A binder for the putative acetyltransferase from Leptospira biflexa faces a site of mixed chemistry. An exposed strand offers backbone hydrogen bonds, while the surrounding surface sets aromatic and aliphatic side chains beside charged ones. The problem is to cover the nonpolar patches without leaving buried polar groups unpaired.

Target sequence: MHIVHGNLIAHEMNRMKSFTFHTAVIDDKPIILQLLKENHLPYEDISDSMLQEYRIAKEKNLIIGCIGIQRDAEFALLRSFCIQNSYRNLGIGKTIYSMLENECKSNGIKELYLLTSTAESFFLKRGFLTIDRTNAPEFLKNSSEFQYVCPTSAFCMKKII

Starting binder, a 66-residue minibinder: NFKEQKFFILEFGGHSFIVQQKSENRVDLFKKKSIKLSDKELEKIREILSKKFGSDVTLEVVFEKD

All structures and binding effects are computed, not measured. Every edit is made to the binder, and each round is compared with the template, the best design so far. Initially, binder Gln5, Phe7 and Ile9 in the first strand pair with the backbone of target Phe21, Phe19 and Lys17, respectively.

## Round 1

Changing isoleucine 9 to tyrosine and lysine 65 to glutamine sharply reduces predicted binding. Tyr9 keeps the strand pairing and packing against target Lys17, Phe19 and Ile92, and adds target Leu90 and a hydrogen bond to target Glu59. Loop position 65 remains marginal to the interface. These contacts do not explain the decline.

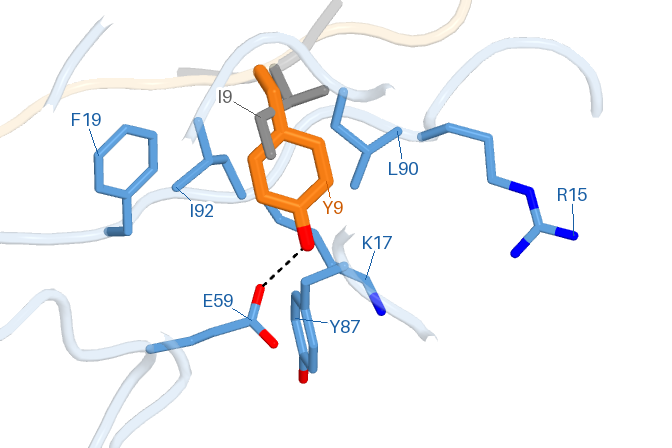
Isoleucine 9 to tyrosine near target Lys17, Phe19, Glu59 and Ile92, with the old side chain gray, the new one orange and target residues blue. Throughout, dashed lines are the polar contacts of just the one model drawn; the discussion ignores those that don't recur across predictions.

## Round 2

With isoleucine 18 to valine and glutamate 64 to proline, the design scores far below the template. Val18, in the second strand, still meets target Phe19 and Gly91 and adds Thr95. Pro64 loses the salt bridge to target Lys94. Proline also lacks an amide hydrogen and may distort the fourth strand, although neither edit is isolated.

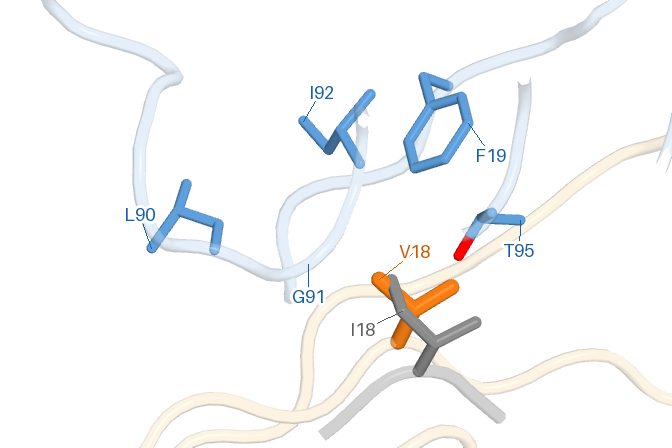
Isoleucine 18 to valine beside target Phe19, Gly91 and Thr95.

## Round 3

Lysine 3 to arginine and glutamate 4 to arginine leave predicted binding essentially unchanged. Arg3 has no lasting contact, and Arg4 leaves target Thr20 and His22 to graze Met99. Binder Phe2 loses much of its packing, while binder Lys51 reaches target Met13. The N-terminal loop apparently tolerates some rearrangement, but the edits are not kept.

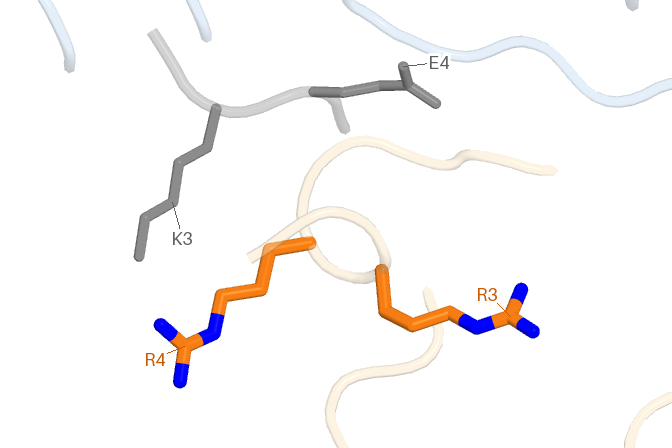
Lysine 3 to arginine and glutamate 4 to arginine, with the old binder overlaid on the new pose and no target residue close enough to draw.

## Round 4

Glutamate 4 to histidine gives a poorer predicted binder. His4 exchanges packing on target Thr20 and His22 for a backbone hydrogen bond to target Phe21, and binder Phe2 leaves target His22 and Arg55. Similar losses are tolerated in round 3, so they are an incomplete explanation.

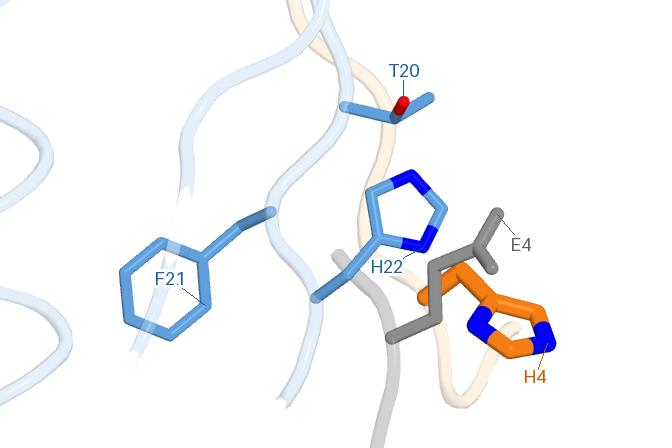
Glutamate 4 to histidine near target Thr20, Phe21 and His22.

## Round 5

After phenylalanine 7 to isoleucine and isoleucine 9 to aspartate, predicted affinity is much lower, and the binder cannot be placed reliably. The original side chains cover target Phe19, Ile92, Thr95 and Met99. Removing a ring and putting a charge against this largely nonpolar surface could each contribute.

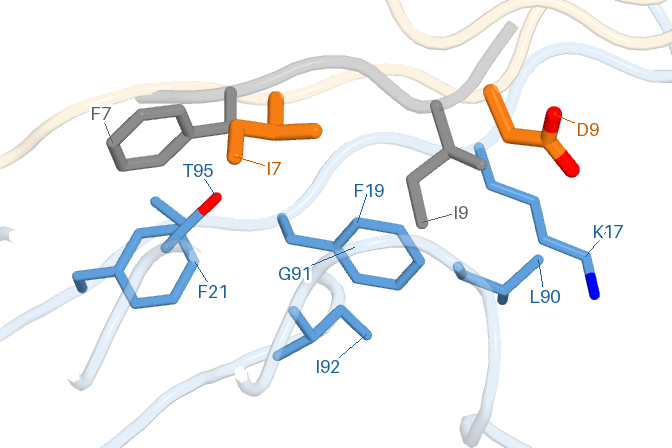
Phenylalanine 7 to isoleucine and isoleucine 9 to aspartate near target Lys17, Phe19, Ile92 and Thr95.

## Round 6

Phenylalanine 2 to leucine with phenylalanine 7 to asparagine greatly reduces predicted binding. Again no dependable bound structure emerges. In the template, Phe2 rests against target Phe21, His22, Arg55 and Glu103. Both rings are now gone, and the small, polar Asn7 probably cannot replace the packing on target Phe19 and Met99.

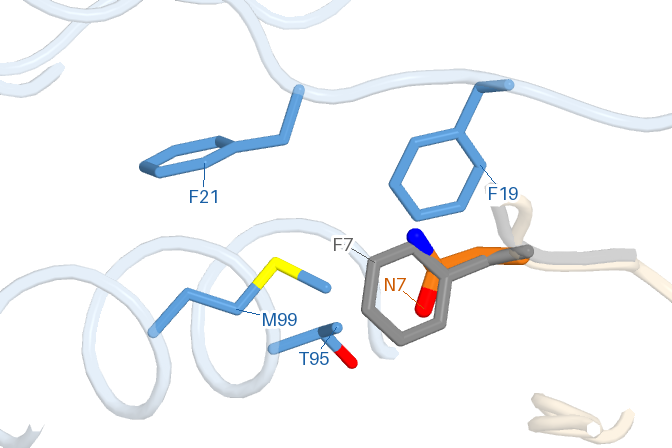
Phenylalanine 7 to asparagine beside target Phe19, Thr95 and Met99.

## Round 7

The design carrying phenylalanine 8 to aspartate and isoleucine 18 to glutamine scores below the template. Asp8 hydrogen-bonds to target Ser18 but gives up packing on target Met16, and Gln18 loses target Phe19 and Gly91. One polar bond seems insufficient to offset two lost nonpolar contacts.

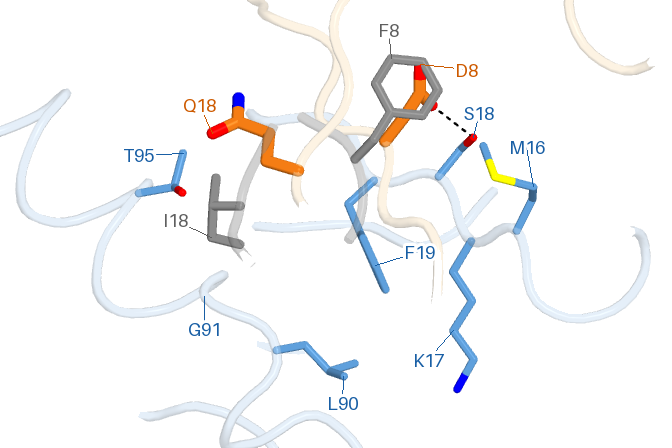
Phenylalanine 8 to aspartate and isoleucine 18 to glutamine near target Met16, Ser18, Phe19 and Gly91.

## Round 8

Phenylalanine 8 to tyrosine improves predicted binding, and this design becomes the template. The ring lies against target Met16 and Ser18 as before. Its added hydroxyl may suit a partly exposed position, but no new contact accounts for the gain.

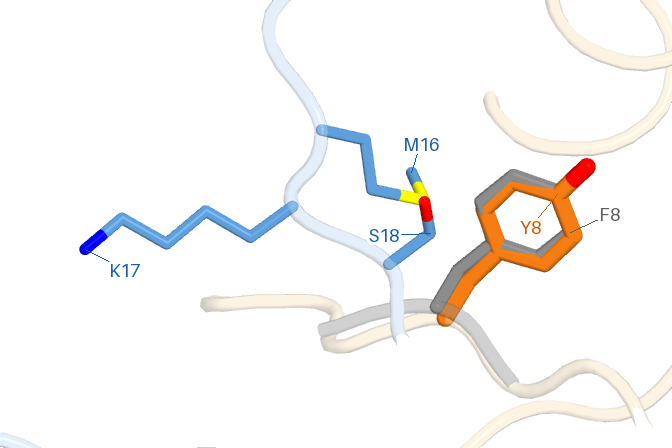
Phenylalanine 8 to tyrosine beside target Met16, Lys17 and Ser18.

## Round 9

For lysine 3 to glycine with glutamate 64 to isoleucine, predicted affinity is lower. Ile64 replaces the salt bridge to target Lys94 with packing, and binder Asp66 gains a backbone hydrogen bond to that lysine. Position 3 still only brushes target Phe21. Glycine may loosen the loop preceding the paired strand, though the effects cannot be separated here.

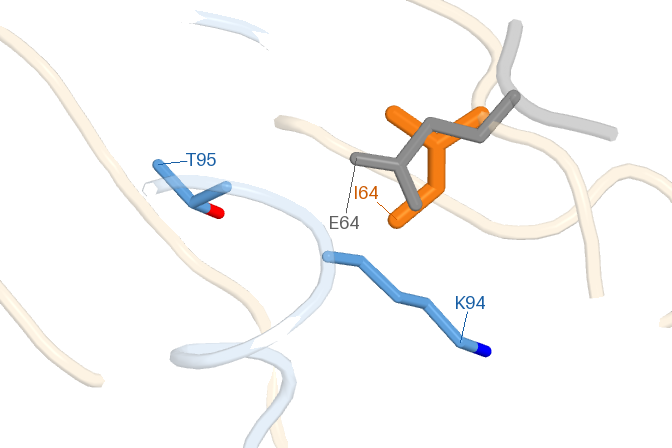
Glutamate 64 to isoleucine near target Lys94 and Thr95.

## Round 10

Serine 16 to tyrosine and lysine 65 to proline yield a better predicted binder, and both enter the template. Tyr16 offers a larger surface to target Leu90. Pro65 packs against target Arg126, which the lysine only skims, and binder Asp66 forms a backbone hydrogen bond to target Lys94. Proline may steady the tail while removing a like charge near the arginine, but either edit could supply the gain.

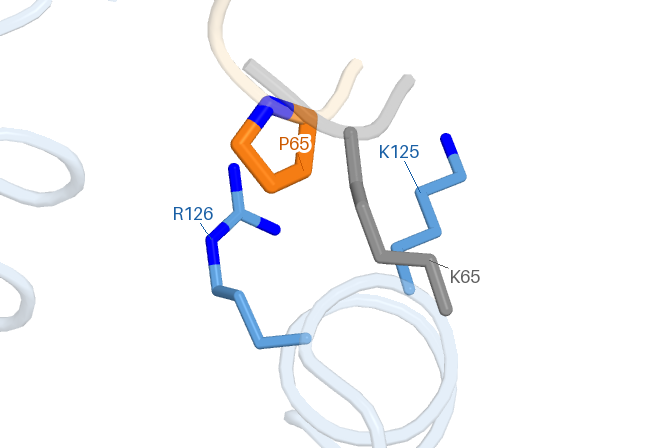
Lysine 65 to proline beside target Lys125 and Arg126.

## Round 11

When isoleucine 18 to histidine joins proline 65 to alanine, predicted binding is reduced. His18 retains target Thr95 but loses Phe19 and Gly91, suggesting that a polar ring fits this patch poorly. The smaller Ala65 also loses target Arg126.

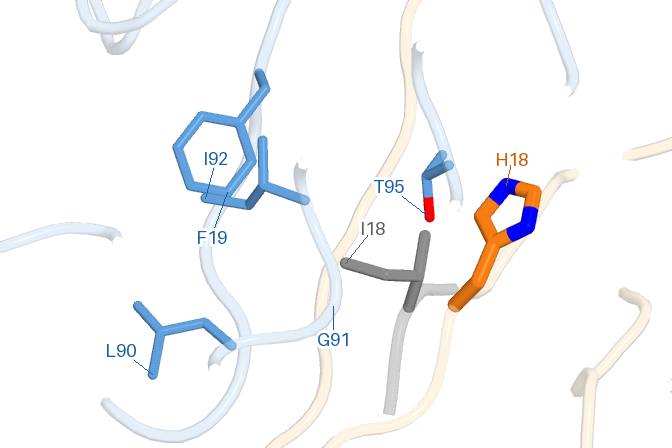
Isoleucine 18 to histidine near target Phe19, Gly91 and Thr95.

## Round 12

Lysine 44 to arginine scores about level with the template and is not retained. The helix position keeps its positive charge, and neither side chain makes sustained contact with the target.

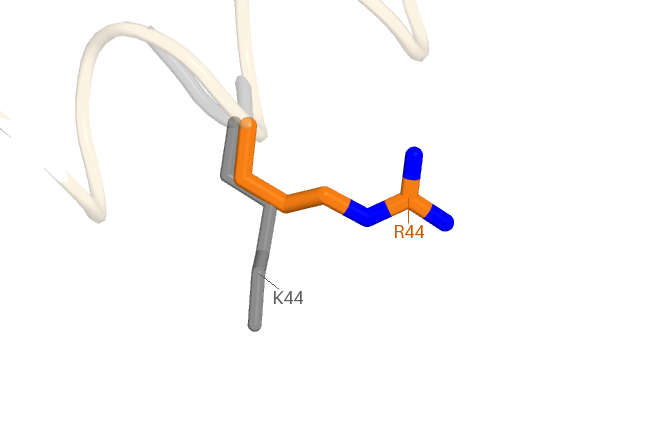
Lysine 44 to arginine, with no target residue near enough to show.

## Round 13

Isoleucine 48 to tyrosine and leucine 49 to methionine lower predicted affinity. Position 48 moves from target Met13 to Met16, where binder Met49 also packs more closely than the leucine. Two longer helix side chains may crowd one methionine while leaving the other less covered.

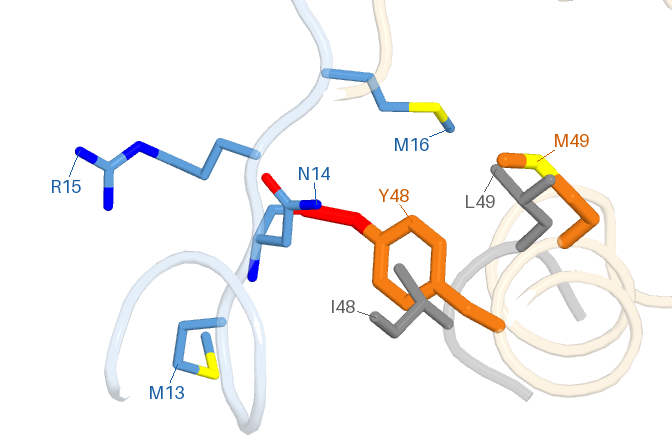
Isoleucine 48 to tyrosine and leucine 49 to methionine near target Met13 and Met16.

## Round 14

The combination of phenylalanine 2 to tyrosine and lysine 52 to valine is a poorer predicted binder. Tyr2 gives up the original ring's packing and only grazes target Phe21 and Thr23. In the helix, Val52 meets target Met16 but cannot reproduce the lysine's hydrogen bond to the backbone of target Met13. Either loss may matter.

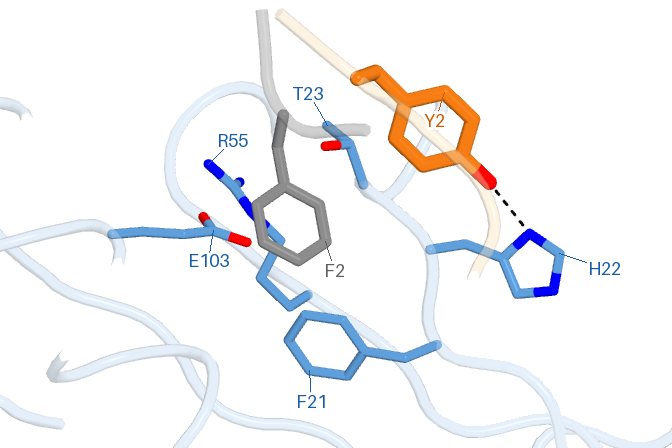
Phenylalanine 2 to tyrosine near target Phe21, His22, Thr23, Arg55 and Glu103.

## Round 15

With valine 62 to lysine, predicted binding is about the same, and the template stands. Neither residue engages the target from this fourth-strand position, which probably explains why the charge is tolerated.

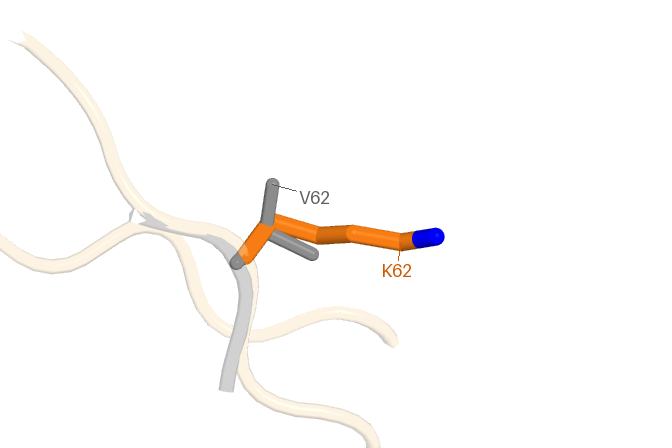
Valine 62 to lysine, with no target residue within drawing range.

## Round 16

Phenylalanine 7 to tryptophan reduces predicted binding. Trp7 preserves the original contacts and adds target Phe21, but binder Ile18 loses target Thr95 and binder Asp66 loses its hydrogen bond to target Lys94. The larger ring may displace neighboring parts of the interface.

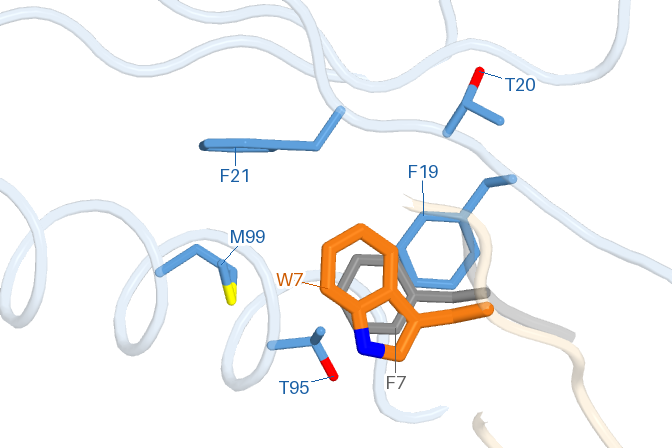
Phenylalanine 7 to tryptophan beside target Phe19, Phe21, Thr95 and Met99.

## Round 17

Lysine 44 to arginine together with glutamate 64 to isoleucine scores above the template and replaces it. Arg44 only skims target Ile9. Ile64 packs against target Lys94, which the glutamate scarcely reaches in the preceding template, and binder Phe30 and Lys51 gain target Met99 and Met13, respectively.

Because Arg44 alone is neutral, Ile64 is the likelier contributor, perhaps by covering the lysine's aliphatic stem. The opposite result in round 9 may reflect Gly3 or the earlier template.

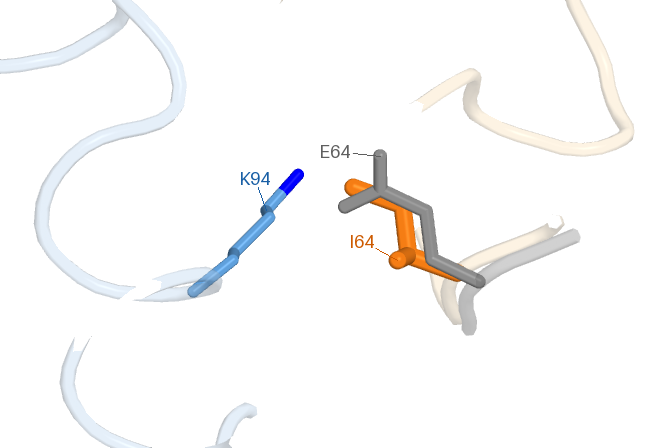
Glutamate 64 to isoleucine beside target Lys94.

## Round 18

Phenylalanine 7 to leucine and phenylalanine 53 to leucine leave predicted affinity roughly unchanged, and neither is kept. Leu7 maintains the strand pairing and packing on target Phe19 and Met99, exchanging target Thr95 for Phe21. Helix position 53 stays clear of the target. An aromatic ring therefore appears dispensable at position 7.

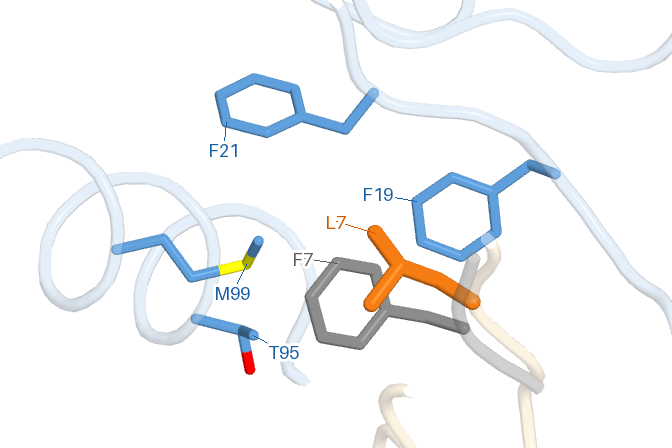
Phenylalanine 7 to leucine near target Phe19, Phe21, Thr95 and Met99.

## Final design and target preferences

The best design comes from round 17 and carries Tyr8, Tyr16, Arg44, Ile64 and Pro65. Its predicted binding is greatly improved over the start, and its interface is modelled with confidence.

Final sequence: NFKEQKFYILEFGGHYFIVQQKSENRVDLFKKKSIKLSDKELERIREILSKKFGSDVTLEVVFIPD

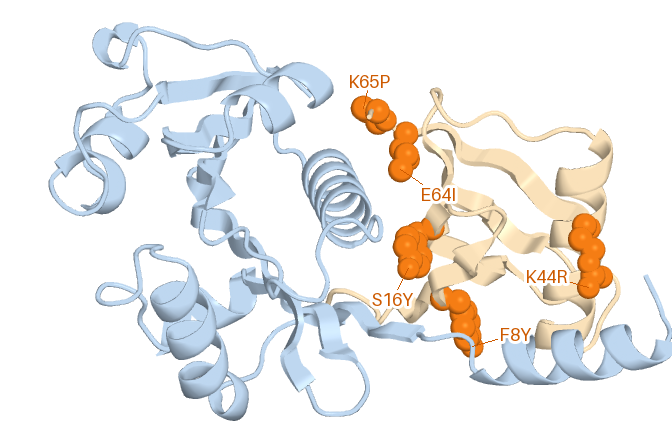
The final complex, with the target pale blue, the binder pale orange and side chains differing from the start as orange spheres.

The predictions favor a binder strand paired with the target through positions 5, 7 and 9. They support phenylalanine or leucine at binder position 7, with isoleucines at 9 and 18, to cover the patch around target Phe19, Ile92, Thr95 and Met99. Tyrosine is preferred at binder position 8, over target Met16 and Ser18.

At the margins, the favored design places Phe2 against target Phe21 and His22, Tyr16 on target Leu90, Ile48 and Leu49 on target Met13 and Met16, Ile64 on target Lys94, and Pro65 on target Arg126. Several of these assignments rest on paired edits.

The predictions disfavor tryptophan at binder position 7 and histidine at 4. Less certainly, they argue against polar side chains at 7, 9 or 18, tyrosine at 9, proline at 64 and added bulk at 48 and 49. Additional contacts alone do not ensure higher predicted affinity.